The starting design was a helical minibinder of 91 residues, lying against a mostly helical face of its target, the UPF0147 protein ENV19_04520 from the TACK group.

Target sequence: MSKTTRKKDLENEEKIVRAIEMLSFVVNDVTTPRNIRNSIKEVINNLSKKNTTPGIRAAAAINVLDEISQDPNLSTISRTRIWSSLTLLEDIKD

Starting binder sequence: DDDLEDALRLARRGNSRIARRARDAYEILQALKAALRRKRGGDDDDDDDDADDNADDSDADIANLTADELEEFIPAIYYILDYLKRKLLNQ

This is the structural model for those sequences.
């Protein structure tokens, strides 16, 4: 019981780390609009807190990132990176 | 086989966020592949594959990517599309 849960937790945390890496590329892109950059910084901070389960943190992030991914002011490359992060987060199961 | 095209045909009928994301990602994939072909040796005799004509404004940043960057993003888009295909086919 606990071994299976522990393995799942490690896999989920790894997905969060990879999602943060993708989001960090968007934050560091100077072409990213300031409001989007600030929103993503908050998403990264909340994902990093580790005070709740990966699934709870992912669910909150997904809601924000999905809205951001539809913003027409976002570059195609940054939109792709946000989609990559969403793909990782949406695959998280508690 | 083109399971991806079959999934995208199903996505054209749907209005879900997953379906829209799949359609948008497929268009981006075609633009990335066309840009990579241009970087590798210019235009050879190829088919009427001109998917990047329709998205000049959204493709501007794609046209500026290096071949190395294109080779990074193409697998990323395939990964995204594979996930979206599984979501669409699961229902």
């Amino acid at each position: 019981m606990s071994k299976t849960t522990r393995k799942k937790d490690l896999e989920n945390e790894e997905k969060i780390v990879r999602a943060i890496e993708m989001l960090s590329f968007v934050v560091n892109d100077v072409t990213t609009p300031r409001n989007i950059r600030n929103s993503i910084k908050e998403v990264i901070n909340n994902l990093s807190k580790k005070n709740t389960t990966p699934g709870i943190r992912a669910a909150a992030a997904i809601n924000v990132l999905d809205e951001i991914s539809q913003d027409p002011n976002l570059s195609t490359i940054s939109r792709t990176r946000i989609w990559s992060s969403l793909t990782l987060l949406e695959d998280i199961k508690d | 086989d083109d399971d991806l095209e079959d999934a995208l045909r199903l996505a054209r009928r749907g209005n879900s966020r997953i379906a829209r994301r799949a359609r948008d990602a497929y268009e981006i994939l075609q633009a990335l592949k066309a840009a990579l072909r241009r970087k590798r040796g210019g235009d050879d005799d190829d088919d009427d594959d001109d998917a990047d004509d329709n998205a000049d404004d959204s493709d501007a940043d794609i046209a500026n990517l290096t071949a190395d960057e294109l080779e990074e993003f193409i697998p990323a888009i395939y990964y995204i599309l594979d996930y979206l295909k599984r979501k669409l086919l699961n229902q």

Every structure and every effect on binding described here came from computation rather than experiment. On the binder's second helix, Arg17 and Arg21 formed salt bridges with target Asp66, and Arg21 also reached target Glu90. Binder Arg21, Asp24, Ala25 and Ile28 gathered around target Trp83, joined by Ile80 from the fourth helix. That helix ran along the target from Ile77 to Glu90, while the third helix met target Thr76. Each candidate was made by replacing binder residues in the running best, initially this design.

The first candidate carried Ile18His, at a position where the isoleucine only grazed target Glu90. With this replacement included, the binder was predicted to outbind the starting design. His18 hydrogen-bonded to Glu90, and binder Asp61 gained a hydrogen bond to target Thr76. A hydrogen-bond donor probably suited the nearby carboxylate better than a hydrocarbon did. His18 was carried forward.

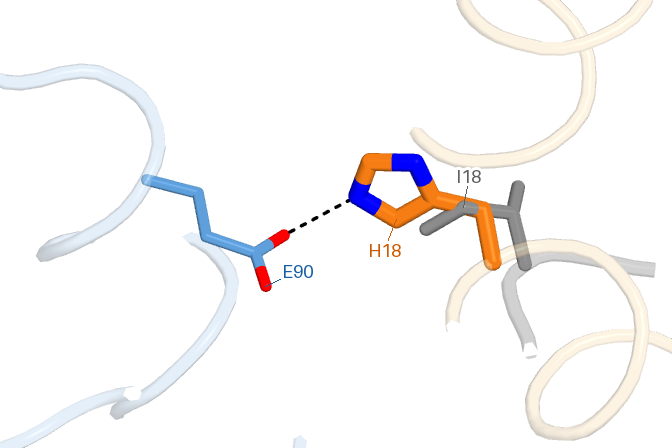
Ile18His beside target Glu90, with the old side chain in gray, the new one in orange and the target in blue. Dashes in these pictures mark polar contacts in a single prediction; only those that persist from model to model count as bonds in the text.

Next came Asp24Gln, Glu69Gln and Tyr83His. Asp24 had rested on target Trp83, Glu69 had no lasting contact, and Tyr83 had touched target Thr87 and hydrogen-bonded to Glu90. This variant behaved as an improved binder in the model and became the running best. Gln24 added a hydrogen bond to target Gln70, His83 kept the tyrosine's contacts, and Gln69 remained unengaged. Binder Lys87 also reached the backbone of target Glu90. The added hydrogen bonds may explain the gain, though no single replacement can be credited.

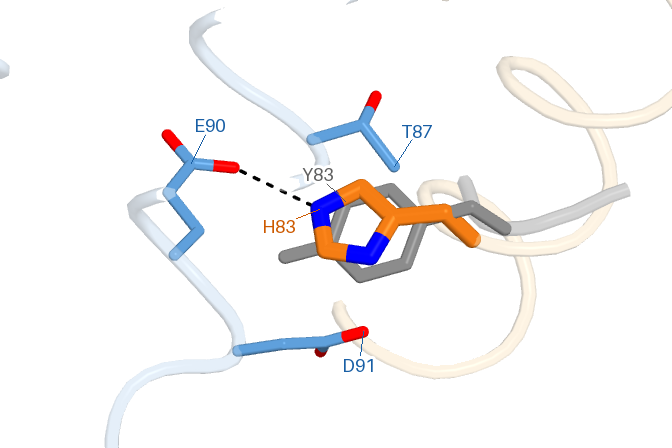
Tyr83His with target Thr87, Glu90 and Asp91.

Arg17Glu, Arg21Lys and Ile80His were tried together. Arg17 had touched target Asp66 and hydrogen-bonded to Asn63, Arg21 had bridged target Asp66 and Glu90 while lying on Trp83 and Leu86, and Ile80 had met target Trp83 and Ser84. In this mutant, predicted binding was greatly diminished. No reliable bound arrangement emerged, so there were no new contacts to inspect. Plausibly, the glutamate was repelled by the target's acids and the histidine suited a nonpolar position poorly.

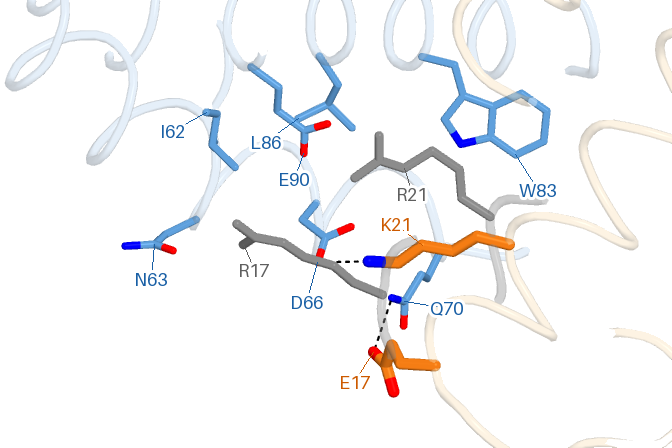
Arg21Lys and Arg17Glu with target Asn63, Asp66, Trp83, Glu90 and their neighbours.

Another candidate combined Ile28Ser, Glu72Gly and Ile80Met. Ile28 had touched target Thr76 and Trp83, Glu72 had paired with target Arg81, and Ile80 had lain against target Trp83 and Ser84. The binder carrying these replacements was predicted to underperform the running best. Ser28 and Met80 retained only Trp83, and the salt bridge disappeared. Thinner packing, the lost charge pair and glycine's tendency to loosen a helix could each have contributed.

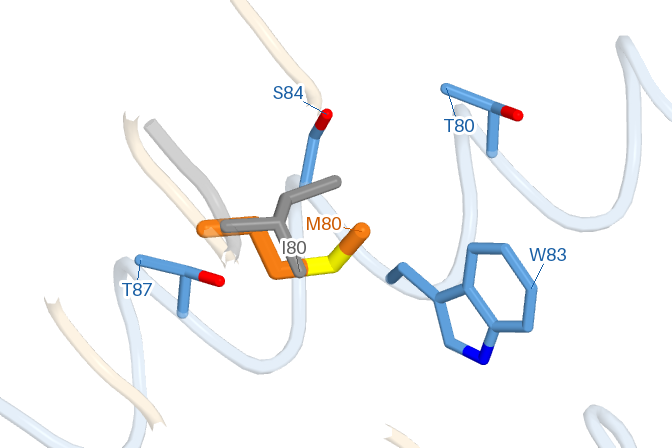
Ile80Met with target Thr80, Trp83, Ser84 and Thr87.

Arg20Tyr, Arg21Leu and Gln24Glu all fell on the second helix. Arg20 had brushed target Gln70, Gln24 had hydrogen-bonded to it, and Arg21 had linked target Asp66 and Glu90. The computed consequence for complex formation was a large loss. Leu21 and Glu24 still lay on target Trp83, but their predecessors' polar contacts were gone, and Tyr20 found no steady partner. Covering the tryptophan was apparently not enough without the polar interactions around it.

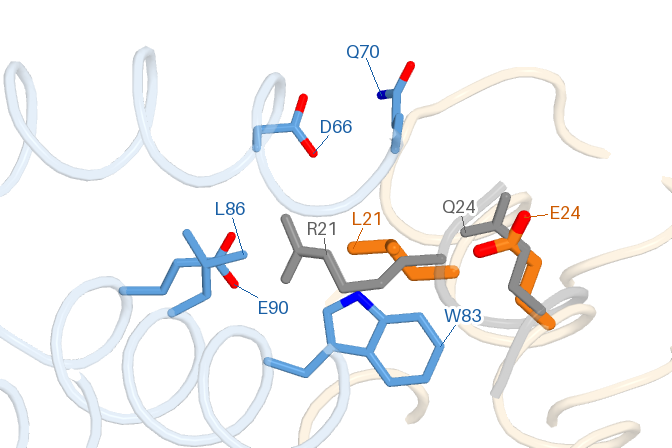
Arg21Leu and Gln24Glu with target Asp66, Gln70, Trp83, Leu86 and Glu90.

Ile62Met and Lys87Phe altered opposite ends of the interface, where binder Ile62 had touched target Thr76 and Lys87 had bonded to the backbone of target Glu90. With both included, the binder was expected to track the running best closely, and neither was kept. Met62 still met Thr76, Phe87 only skimmed Glu90, and binder Arg17 gained a salt bridge with target Asp66. The lysine's hydrogen bond was perhaps minor, or its loss was offset.

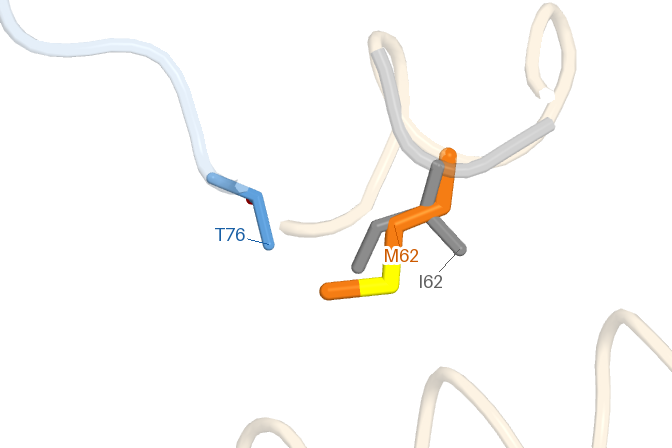
Ile62Met beside target Thr76.

Arg17Tyr and Arg21Tyr replaced the arginines that between them had engaged target Asn63, Asp66, Trp83, Leu86 and Glu90. The variant behaved as a severely compromised binder in the model. Yet Tyr17 hydrogen-bonded to target Glu90, and Tyr21 bonded to target Asp66 and Ser69 while still covering Trp83 and Leu86. Neutral hydroxyls were probably a poor substitute for positive charge at this acidic patch, however well connected they looked.

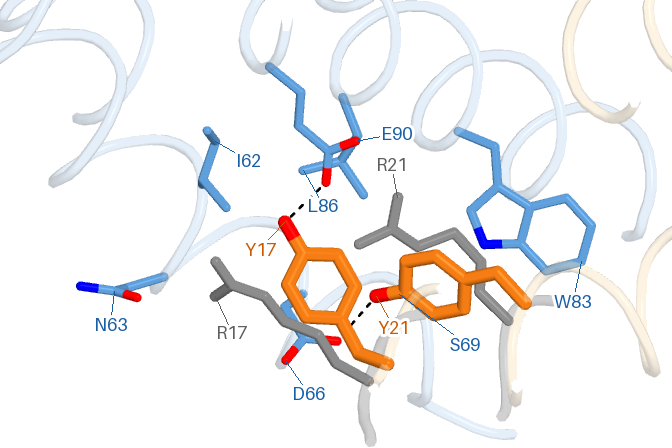
Arg21Tyr and Arg17Tyr with target Asn63, Asp66, Ser69, Trp83, Glu90 and their neighbours.

On the fourth helix, Tyr79His and His83Lys changed residues that had both rested on target Thr87, with His83 also bonding to target Glu90. This mutant's predicted binding fell sharply. His79 hardly reached Thr87, and Lys83 exchanged Glu90 for a salt bridge with target Asp91. Elsewhere, contacts with target Thr76, Trp83 and the Glu90 backbone were lost. The new charge pair seemingly could not repay these scattered losses.

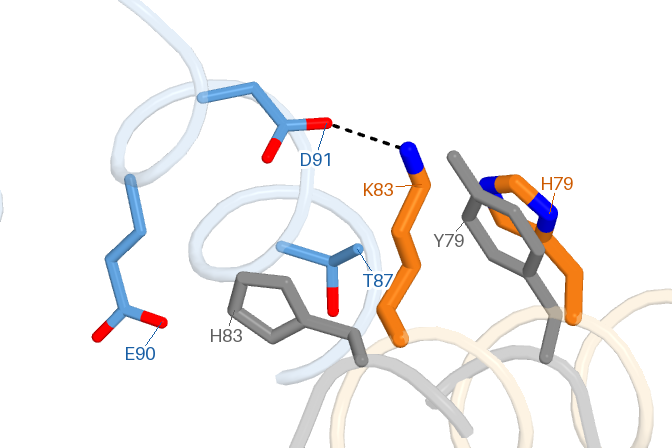
His83Lys and Tyr79His with target Thr87, Glu90 and Asp91.

Ala25Phe was tried alone, where the alanine's methyl group had sat against target Trp83. The binder carrying it was predicted to fall far short of the running best. Phe25 touched target Thr80, Trp83 and Ser84, but the binder shifted, breaking the hydrogen bonds from its Arg17 to target Asn63 and from its His18 to target Glu90. The ring was probably too large for the space and pushed the partners out of register.

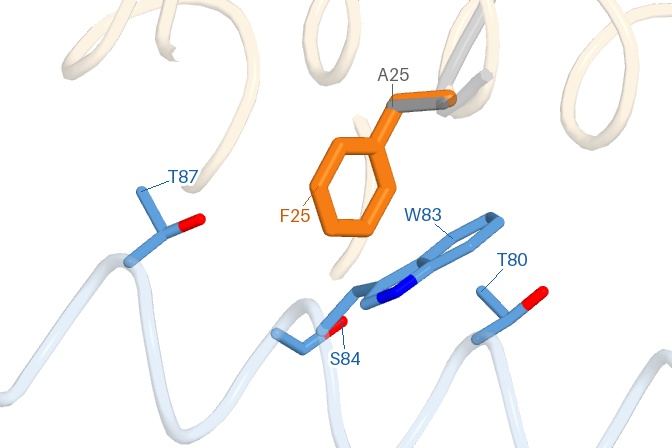
Ala25Phe with target Thr80, Trp83, Ser84 and Thr87, the old binder laid onto the new pose.

Asp57Phe, Phe73Thr and Ile77Leu followed. Asp57, in a loop, had no steady partner, Phe73 had covered target Ile77, Thr80 and Arg81, and the binder's own Ile77 had touched target Thr80 and Trp83. The predicted consequence for complex formation was a gain, and all three were carried forward. Phe57 lay against target Arg79, Thr73 kept only Thr80, and Leu77 preserved the isoleucine's contacts. Binder Gln69 now met target Ile77, while binder Ile28 left target Thr76. Aromatic rings pack well against arginine, so the loop contact may have helped, but it was not tested alone.

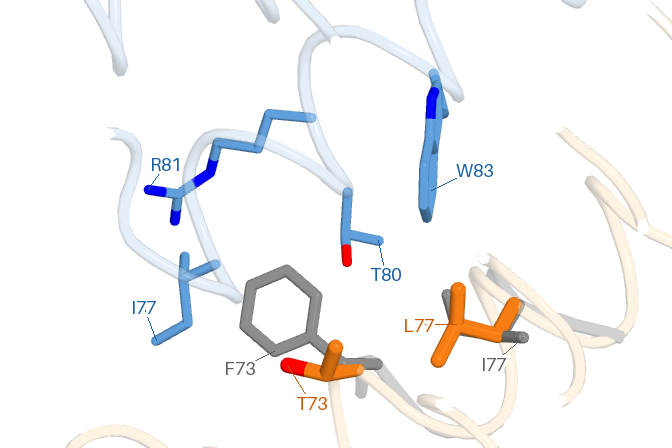
Phe73Thr and Ile77Leu with target Ile77, Thr80, Arg81 and Trp83.

Ile80Val removed one carbon from the side chain facing target Trp83 and Ser84. With valine there, the binder was predicted to stay level with the running best, which kept its isoleucine. Val80 reached the same target residues, suggesting that a slightly smaller branched side chain could do the same job.

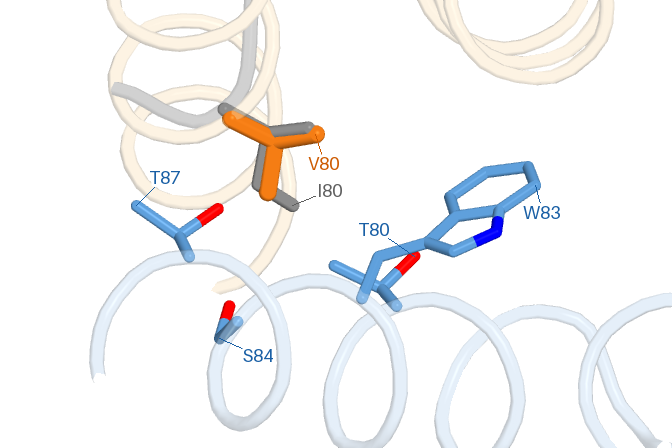
Ile80Val with target Thr80, Trp83, Ser84 and Thr87.

Ala22Met and Ala25Val enlarged two alanines, of which only Ala25 had a steady contact, with target Trp83. This variant behaved as a stronger binder in the calculation and became the running best. Val25 stayed on Trp83, Met22 made no lasting contact, and binder Leu32 took over from binder Ile62 against target Thr76. Valine may have filled a space that phenylalanine had overfilled, although an indirect contribution from Met22 cannot be excluded.

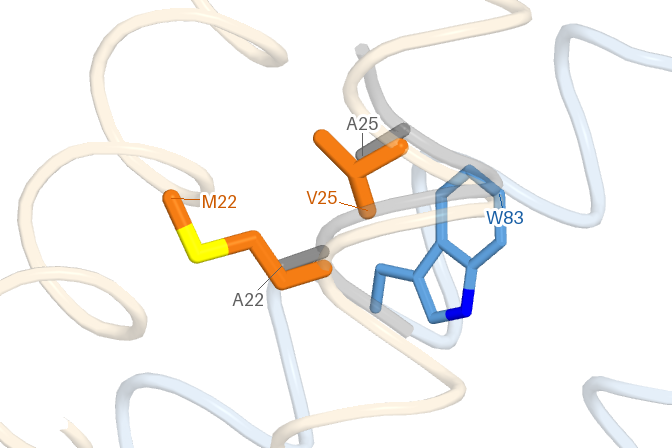
Ala25Val and Ala22Met with target Trp83.

Arg21Lys returned, now with Leu77Ala. Arg21 had paired with target Asp66 and Glu90 and lain on Trp83 and Leu86, while Leu77 had touched target Thr80 and Trp83. The mutant's computed binding was diminished. Lys21 held Asp66 and Trp83 but lost Glu90 and Leu86, and Ala77 scarcely reached Thr80. Lysine's compact charged group probably could not span both acids as arginine's broad one did, and the alanine likely left a gap.

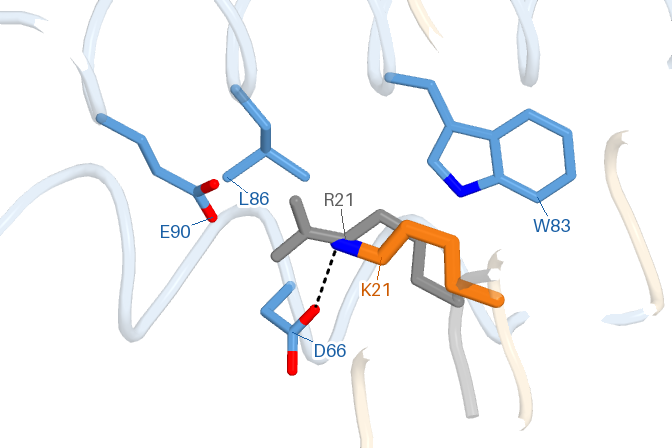
Arg21Lys with target Asp66, Trp83, Leu86 and Glu90.

Val25Lys, Tyr79Glu and Lys87Gln replaced residues that had contacted target Trp83, Thr87 and the Glu90 backbone, respectively. Carrying them, the binder was predicted to underperform the running best by a wide margin. Lys25 still touched Trp83 and Gln87 hydrogen-bonded to Glu90, but Glu79 disengaged, and binder Arg17 and His18 lost their hydrogen bonds to the target. Those same bonds had broken with Phe25, hinting that a long side chain here again disturbed the second helix.

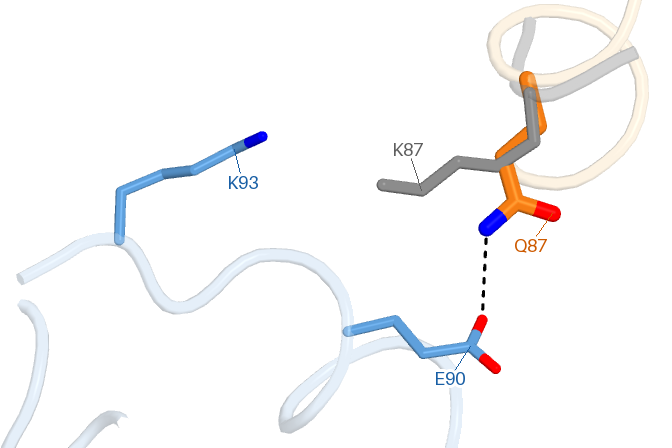
Lys87Gln with target Glu90 and Lys93.

Asp2Pro, Ala19Ser and Asp82Glu involved residues with no steady hold on the target. They made essentially no difference to predicted complex formation and were not retained. The new side chains also stayed unengaged, which probably explains why they were tolerated.

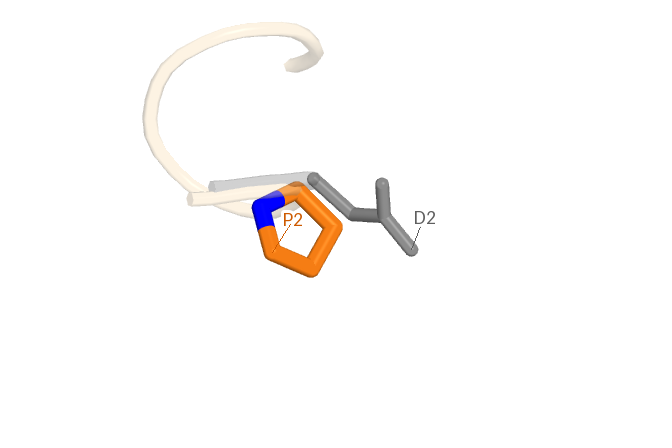
Asp2Pro, with no target residue close enough to be drawn.

Leu32Arg, Asp61Ser and Leu77Pro came together. Leu32 had touched target Thr76, Asp61 had rested on target Ser75 and hydrogen-bonded to the side chain and backbone of Thr76, and Leu77 had met target Thr80 and Trp83. With these included, the binder was expected to trail far behind the running best. It could not be placed on the target with confidence. Proline may have disrupted the fourth helix, while the other replacements may have loosened the grip on Thr76.

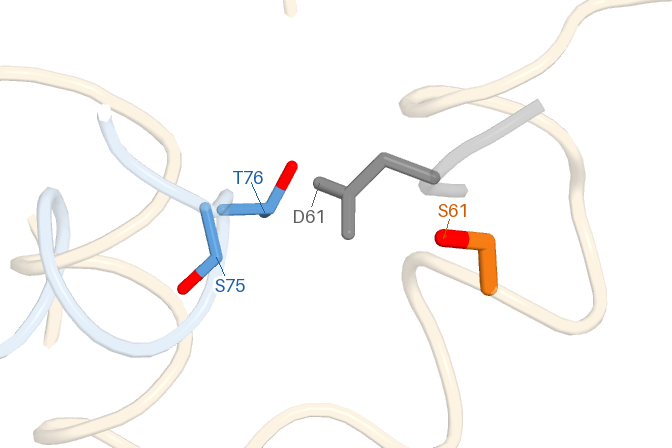
Asp61Ser with target Ser75 and Thr76, the variant laid onto the earlier design's pose.

Ala63Asp put a charge on the third helix, where the alanine had no persistent target contact. The variant behaved in the model as a binder equivalent to the running best and was not adopted. Binder Asp63 found no partner either, presumably because it faced solvent.

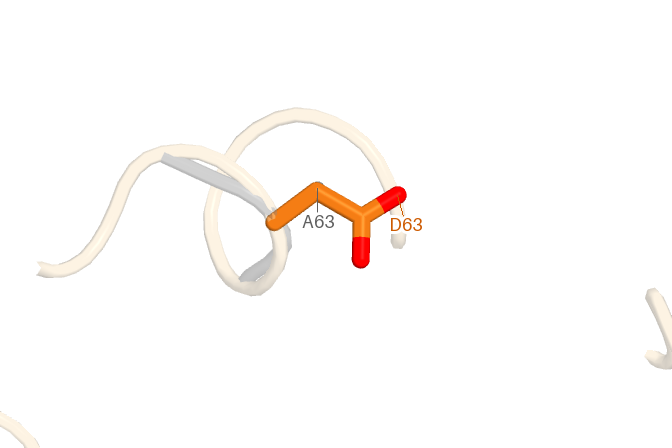
Ala63Asp, with no target residue near enough to appear.

The best design overall carried Ile18His, Ala22Met, Asp24Gln, Ala25Val, Asp57Phe, Glu69Gln, Phe73Thr, Ile77Leu and Tyr83His. It was predicted to bind far better than the starting design, and its interface was modelled with confidence.

Final binder sequence: DDDLEDALRLARRGNSRHARRMRQVYEILQALKAALRRKRGGDDDDDDDDADDNADFSDADIANLTADQLEETIPALYYILDHLKRKLLNQ

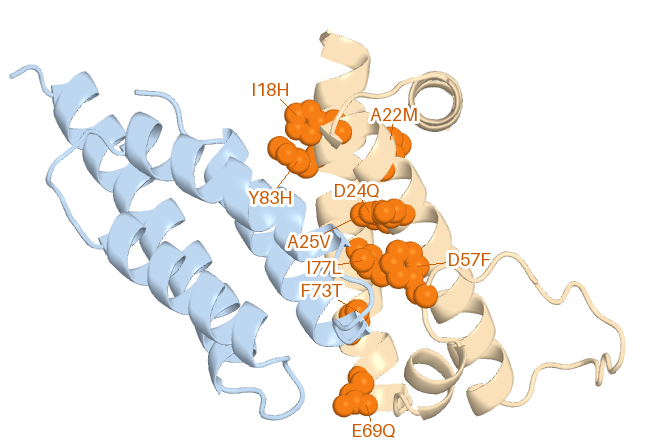
The whole final complex, with the target in pale blue, the binder in pale orange and side chains that differ from the start as orange spheres.

For this target, the predictions favor a snug, mostly nonpolar surround for its Trp83: valine at binder position 25, isoleucine at 28, leucine at 77, and isoleucine or valine at 80. Beside it, they favor binder arginines at 17 and 21 facing the target's Asp66 and Glu90 patch, histidines at 18 and 83 hydrogen-bonding to target Glu90, and a neutral polar glutamine at 24. Around the edges, the favored binder sets Tyr79 on target Thr87, Phe57 on target Arg79, and Leu32 and Asp61 against target Thr76. Most of these preferences rest on grouped replacements, with His18 the only gain isolated. The predictions argue against giving up the arginines, putting a bulky or charged residue at binder position 25, cutting the nonpolar side chains down to alanine or serine, and placing proline or glycine within the fourth helix.